# Fitting a minibinder to a halobacterial cupin, edit by edit

A surface that mixes histidines, acidic side chains, prolines and exposed backbone poses an awkward chemical problem. Its polar groups are well served by water, so a binder that covers them must offer partners in return while also fitting the nonpolar groups between them. The site here lies across loops and strands of a cupin domain-containing protein from Halobacteria, and the binder is a helical miniprotein of 71 residues.

Target sequence: MVNVKSLQKLDGAPHANAFPSEEPKTIRLTLSEGEHVEPHAHPDREIVLYLISGALELQLDGEPYHVDQGDVVHFDGAQEISPVAKTDCTGLLVLAAKREAPNGKDLDNE

Starting binder: SNQSPKMERSMMNQILLEAEAALEKGFTEEEALKDLDYPEKIVERLMKKYPEFAKKMEELFKKIRELNAQQ

Backbone model:
């Protein structure tokens, strides 16, 4: 089944989940200038951020990364994450479940 | 936390919608918690600050547990 959503029509901020309870998690990030999301982690996730408009500073374990419109960022969710809006900004977050470590599955095949 | 009250209300609305969706899909409590957009620490802080939100969350998760016990 294919589900189509308009990001512009989603309700919610800073996160608006486009496909609740679906994988991968697909979230619109919306922040006004000067706002931030408090530091947090998603240890079971790999994260892609595509910044649709504006500019933000992505803080990862306290290190700042500048993100402009059109940039794509890939990072490990197991870090302490705090996006800080430099301007009003909108982004798309995709949070994919990490691949299971091969500690049982691949080892069992060998 | 230095999150504005408007932002916190929006966060709580999203968390409740996610919990409701988890209930409709028959998620276990563990699956429902992992599915939330905001990690446990943020959810716990909001529940401590906003009693009505806490009550709604407790009611939803009670229903989740009850439906799973029936399956």

All structures and outcomes below are computed predictions, untested by experiment.

In the starting model, the binder's first helix lays M7 and M11 against target P14, while Q3 hydrogen-bonds to the backbone of target H36. A binder loop spanning L36 to P39 meets target H15, N17, K25, I27 and H40, and binder R45 forms a salt bridge with target E38. Each mutant is made from, and compared with, the best design so far, called the template.

## S1G and Y38F

The mutant carrying S1G and Y38F has lower predicted affinity. In the template, S1 only grazes target E38, whereas Y38 rests on target H15 and hydrogen-bonds to its backbone. Phenylalanine lacks tyrosine's hydroxyl, a possible cost, but the mutant cannot be placed reliably on the target, so the cause stays open.

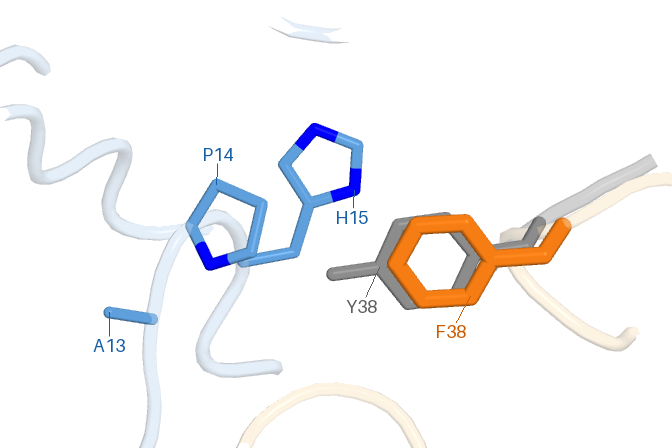
Y38F beside target A13, P14 and H15, with the old side chain gray, the new one orange and target residues blue. These views use one predicted model apiece and draw its polar contacts as dashes; only those that persist from model to model count as bonds in the text.

## D37E and A54K

Predicted affinity is essentially unchanged by D37E with A54K, so the template stays. The longer acid at loop position 37 keeps the salt bridge to target K25 but trades target N17 and I27 for packing against H15 and a hydrogen bond to H42, perhaps an even exchange. Position 54, in the fourth helix, makes no lasting contact either way.

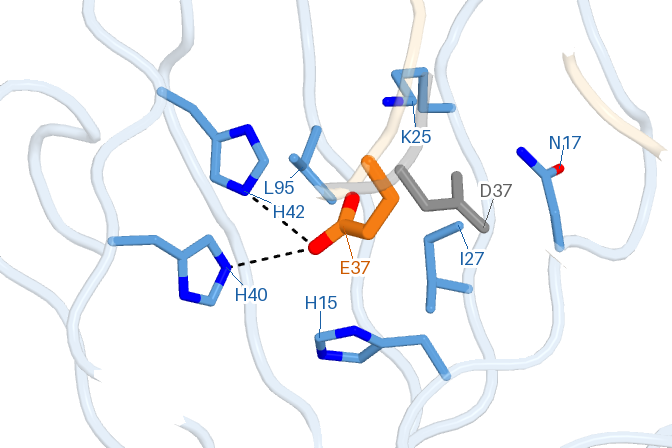
D37E among target H15, N17, K25, I27 and H42.

## A21S and E29D

Together, A21S and E29D are predicted to strengthen binding greatly. In the first helix, A21 leans on target P20; serine instead hydrogen-bonds to target S21. Nearby, binder E18 and K25 gain hydrogen bonds to the backbone of that target loop. Position 29 stays out of the interface, making serine the likelier contributor, though the edits are not tested apart. Both enter the template.

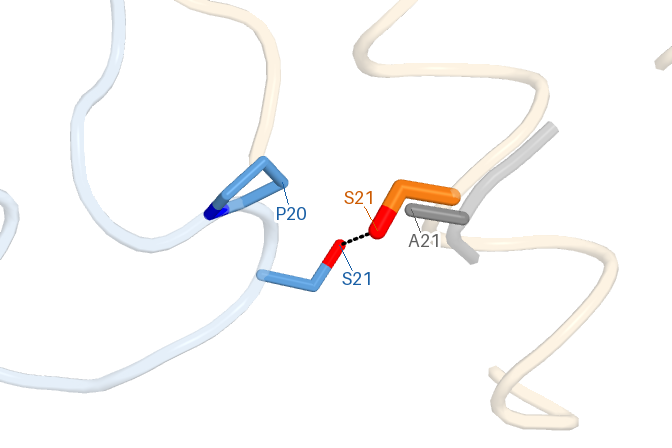
A21S next to target P20 and S21.

## M11Q and I42L

With M11Q and I42L, predicted affinity is much lower. Binder M11 covers target P14, and I42, in the third helix, lies against target E38 and H40. Neither replacement holds a steady contact, and binder Q3 loses its hold on target H36. Glutamine may be too polar for the proline ring, and leucine's different branching may fit poorly.

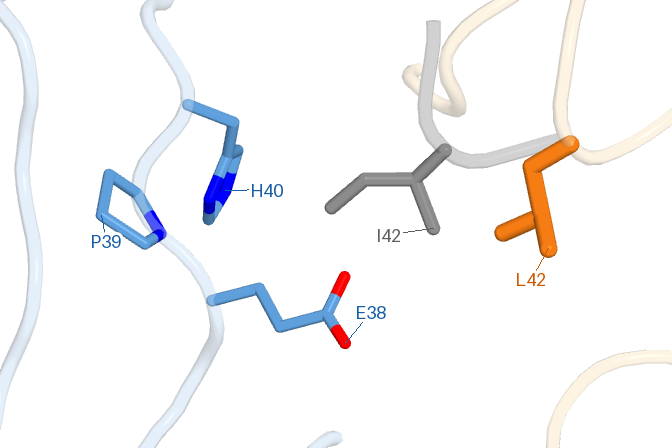
I42L near target E38, P39 and H40.

## Q3Y and M11V

Combining Q3Y with M11V is predicted to weaken binding. Tyrosine settles on target P14, abandoning glutamine's hydrogen bonding to target H36 and its packing against V37 and E38. Valine, shorter than methionine, scarcely reaches target P14. Either loss could account for the result.

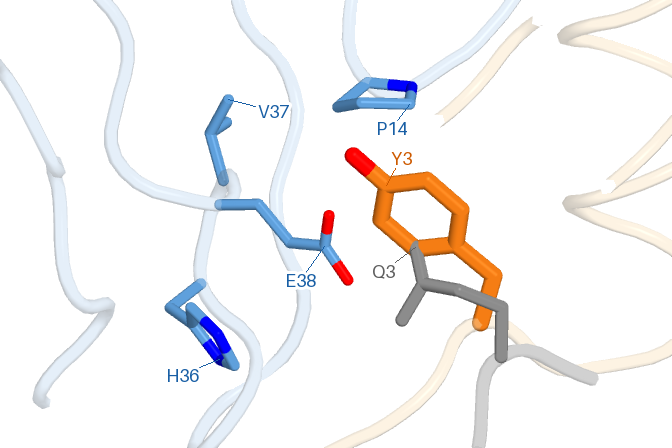
Q3Y with target P14, H36, V37 and E38, the old binder laid onto the new pose.

## D37T

The single edit D37T raises predicted affinity and joins the template. Threonine gives up the salt bridge to target K25 and the hydrogen bond to N17, and nestles against target H15 and I27. Binder Q14 gains a hydrogen bond to the backbone of target N17, and binder Y38 gains one to target H15. A charge at position 37 appears dispensable, perhaps because its pairing barely repays the cost of shedding water.

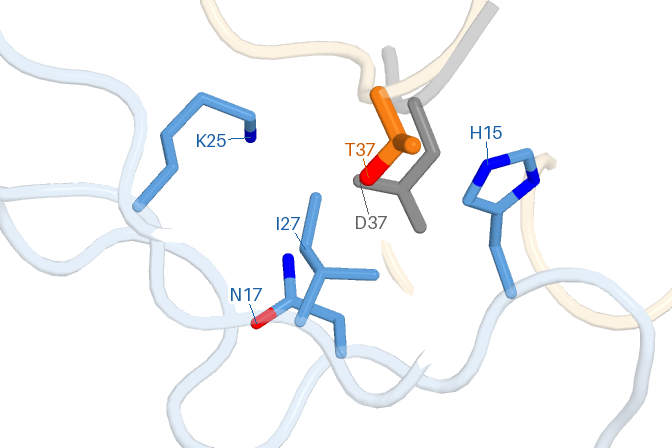
D37T among target H15, N17, K25 and I27.

## Q3N and F27Y

Predicted affinity falls with Q3N and F27Y. The shorter asparagine hydrogen-bonds to target E38 instead of the backbone of H36. At loop position 27, tyrosine preserves the contact with target S21 and adds a bond to its backbone. New hydrogen bonds need not mean a net gain, since each replaces one with water.

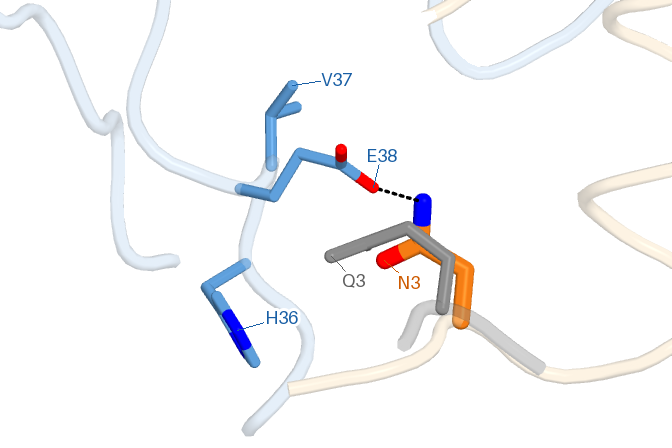
Q3N alongside target H36, V37 and E38.

## E18N and L36E

The pair E18N and L36E is predicted to weaken binding severely. In the template, E18 hydrogen-bonds to target N17, and L36 just brushes target K25. The mutant has no dependable bound structure to inspect. Shortening residue 18 might break its bond, and a new charge at 36 might unsettle the binder's loop.

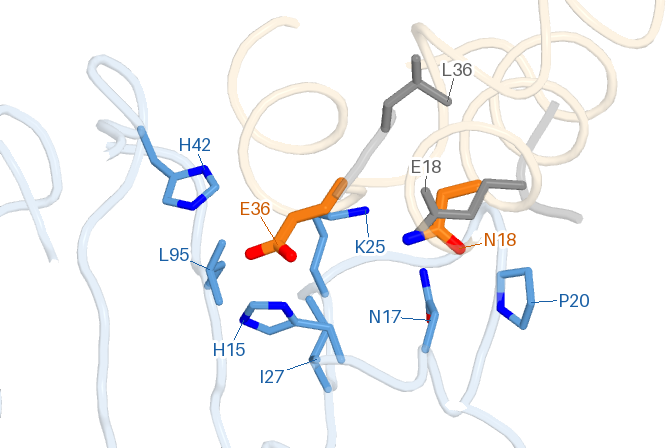
E18N and L36E near target N17, P20 and K25, the mutant laid onto the template's pose.

## S21L

On its own, S21L lowers predicted affinity. Leucine touches target P20, as alanine does at the start, but its side chain cannot hydrogen-bond to target S21. Binder Q14 and E18 also lose their bonds to target N17. A small polar residue at 21 seems to seat the first helix better than a nonpolar one.

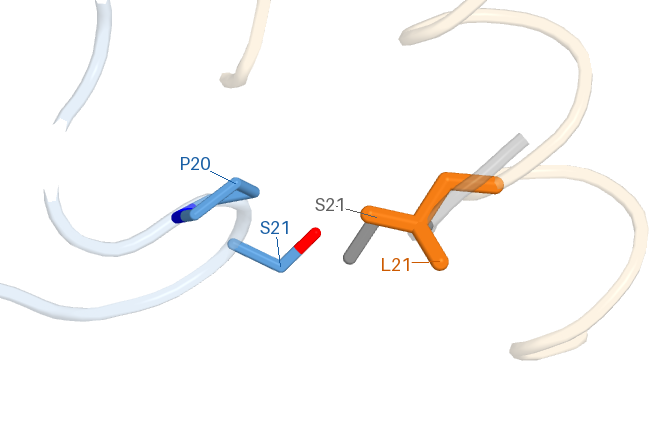
S21L beside target P20 and S21.

## M11F

The M11F mutant has lower predicted affinity. Phenylalanine still meets target P14, but binder Q14, a helical turn away, loses its bond to the backbone of target D11. A rigid ring may fit here less easily than flexible methionine.

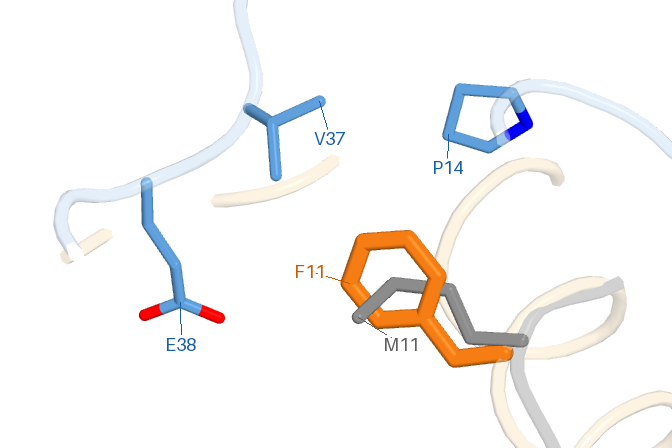
M11F with target P14, V37 and E38.

## Q3E and E18K

Predicted affinity drops sharply with Q3E and E18K, and no trustworthy bound arrangement emerges. Template Q3 lies against target E38, so glutamate there could be repelled. E18K reverses the charge of the residue that bonds to target N17. Their separate effects cannot be told apart.

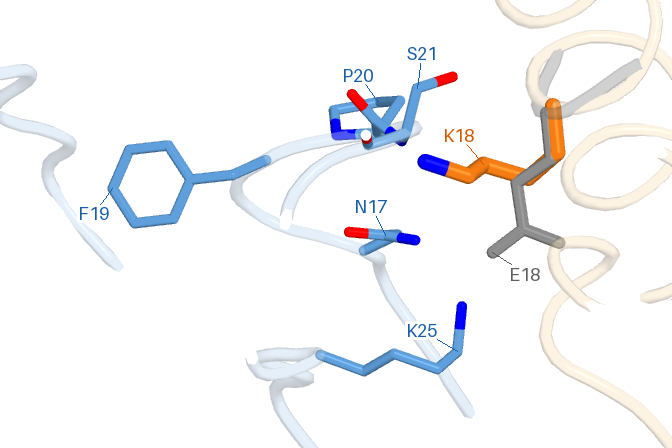
E18K near target N17, P20 and K25, the mutant laid onto the template's pose.

## M11W and E18H

M11W with E18H is predicted to weaken binding greatly. Tryptophan spreads from target P14 onto H15, V37 and E38, and histidine retains the hydrogen bond to target N17. Binder T37 loses its packing against target H15, but the contacts, which otherwise look richer, do not explain so large a decline.

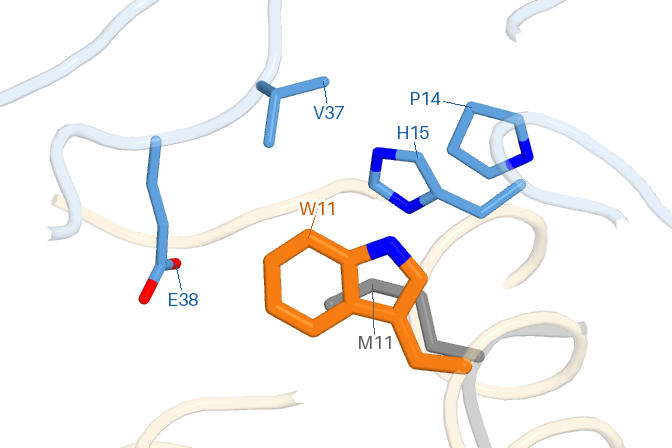
M11W against target P14, H15, V37 and E38.

## F27W and R45V

For F27W plus R45V, predicted affinity is far lower. Tryptophan only skims target S21, where phenylalanine sits snugly. Valine in the third helix removes the salt bridge to target E38, and binder Q3 and Q14 lose their bonds to the target backbone. The missing charge pair is one plausible cause.

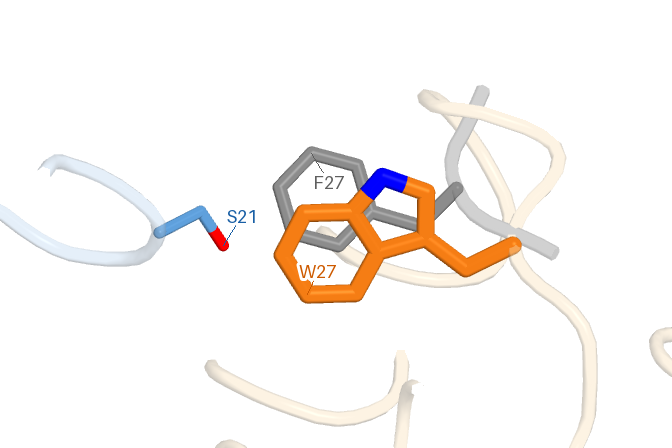
F27W next to target S21.

## K25L and R45S

A large fall in predicted affinity follows K25L and R45S. The salt bridges from binder K25 to target E22 and from binder R45 to target E38 both vanish, and the binder docks differently, with L25 against target H15, I27 and H42. The new leucine may be drawn to this less polar patch once those electrostatic ties are gone.

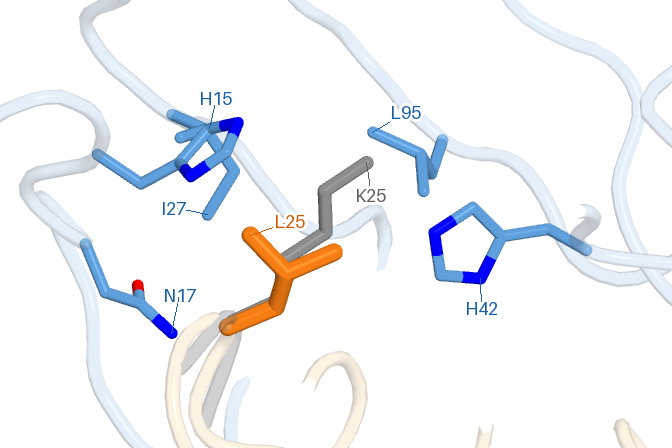
K25L with target H15, N17, I27 and H42, the old binder laid onto the new pose.

## K25Y and T37F

K25Y and T37F together are predicted to strengthen binding, and both are carried forward. Phenylalanine keeps threonine's contacts with target H15 and I27, extends to H42 and L95, and hydrogen-bonds through its own backbone to H42. Tyrosine stays against target S21 while giving up lysine's salt bridge to E22. Fuller packing at 37 is the likelier explanation, although no mutant isolates it.

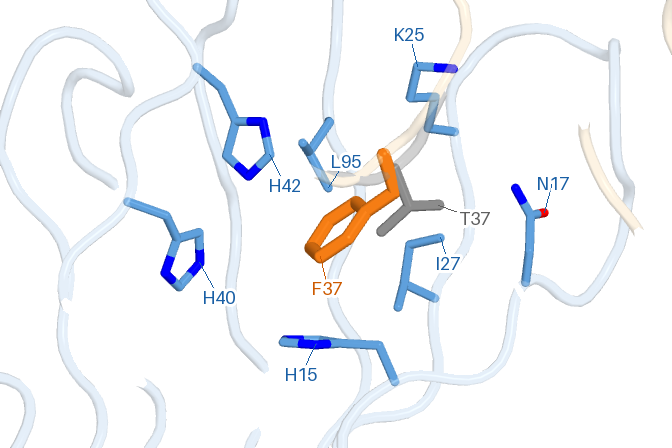
T37F among target H15, I27, H42 and L95.

## F37Y and P39V

Predicted affinity is lower with F37Y and P39V. Tyrosine retains the ring's packing and adds hydrogen bonds to target H15, H40 and H42, while residue 39 shifts from target H40 to A41. Burying the hydroxyl may cost more than those bonds return, or losing proline may loosen the binder's loop.

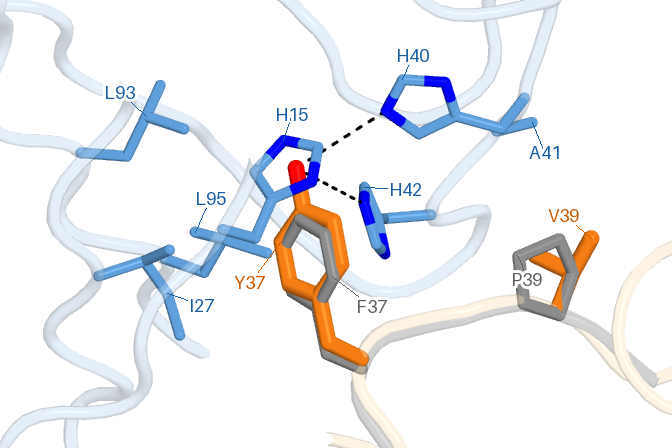
F37Y and P39V with target H15, H40, A41 and H42.

## Q14W

Q14W alone is predicted to weaken binding markedly. From the first helix, glutamine hydrogen-bonds to the backbone of target D11 and N17. Tryptophan offers only packing, across target H15, A16, N17 and I27, and binder L17, E18 and S21 each lose a contact. The amide probably helps hold this helix in register.

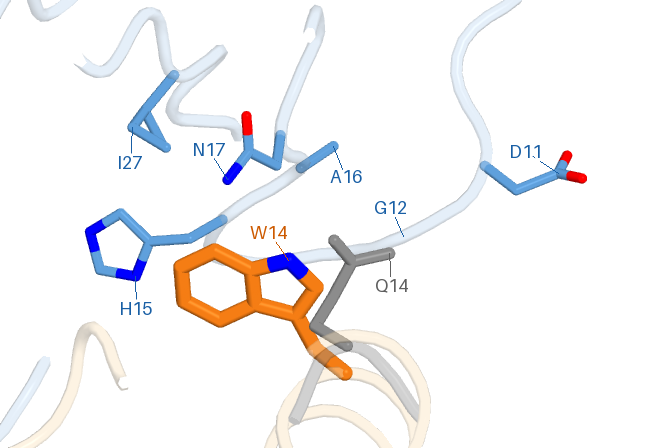
Q14W near target D11, H15, A16, N17 and I27.

## D35L and K41M

The mutant with D35L and K41M has much lower predicted affinity. D35, in the second helix, sits near the like charge of target E23 but makes a salt bridge and a backbone hydrogen bond to target K25. Leucine swaps all of this for packing against target S21 and E23. In the third helix, methionine forfeits lysine's salt bridge to target E80. The lost pairings apparently outweigh any relief from repulsion.

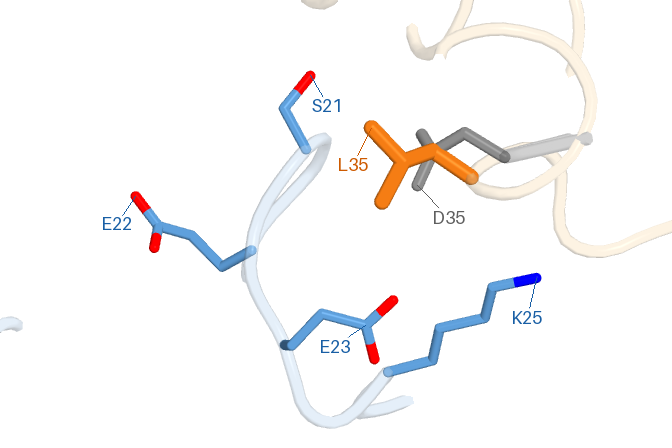
D35L beside target S21, E22, E23 and K25.

## E18K and F37G

Pairing E18K with F37G lowers predicted affinity steeply. The binder no longer takes up a credible position on the target. Glycine removes the ring that covers target H15, I27, H42 and L95, and lysine again replaces the glutamate bonded to target N17, so both edits may contribute.

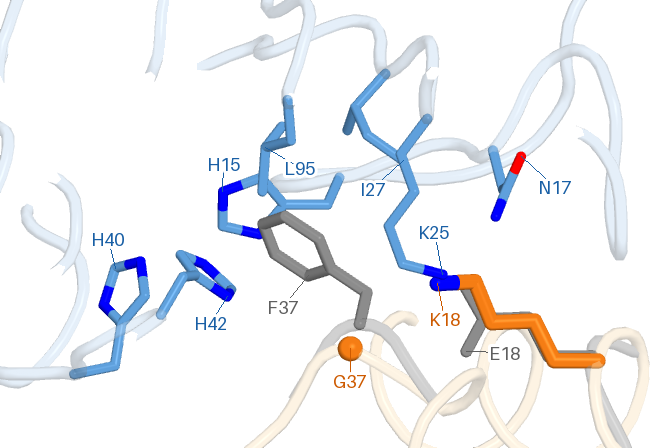
F37G and E18K near target H15, N17, I27 and H42, the mutant laid onto the template's pose.

## The design with A21S, K25Y, E29D and D37F

The best design is the template left by K25Y and T37F, which also carries A21S and E29D. Its predicted affinity is much higher than that of the starting binder, and its interface is modelled with confidence.

Final binder: SNQSPKMERSMMNQILLEAESALEYGFTDEEALKDLFYPEKIVERLMKKYPEFAKKMEELFKKIRELNAQQ

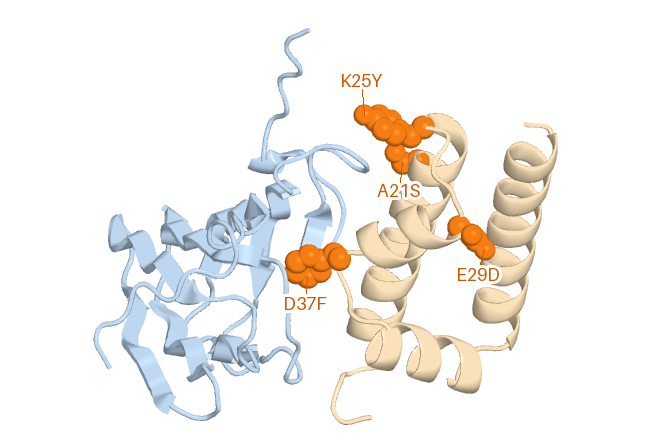
The final complex, with the target pale blue, the binder pale orange and side chains that differ from the start as orange spheres.

## What this target wants from a binder

The predictions favor a nonpolar anchor surrounded by well-placed polar groups. At binder position 37, that means an uncharged side chain against target H15 and I27, with phenylalanine reaching on to H42 and L95. Beside it, binder Y38 and P39 meet target H15 and H40.

Along the first helix, the models prefer glutamine at 14 for the target backbone, glutamate at 18 for target N17, and a small hydroxyl at 21 for target P20 and S21. Methionine at 11 fares better than every replacement tried, although its contact with target P14 is not steady in the final model. Farther out, the favored design keeps Q3 on the backbone of target H36, and pairs binder D35, K41 and R45 with target K25, E80 and E38, respectively.

Single edits argue against bulky hydrophobic replacements at 11, 14 and 21. Paired edits argue, less directly, against changing Q3 or E18, removing the charges at 35, 41 and 45, or putting glycine or tyrosine at 37. Extra contact alone is a poor guide to predicted affinity here, so judge each new side chain by what its neighbors keep as well as by what it touches.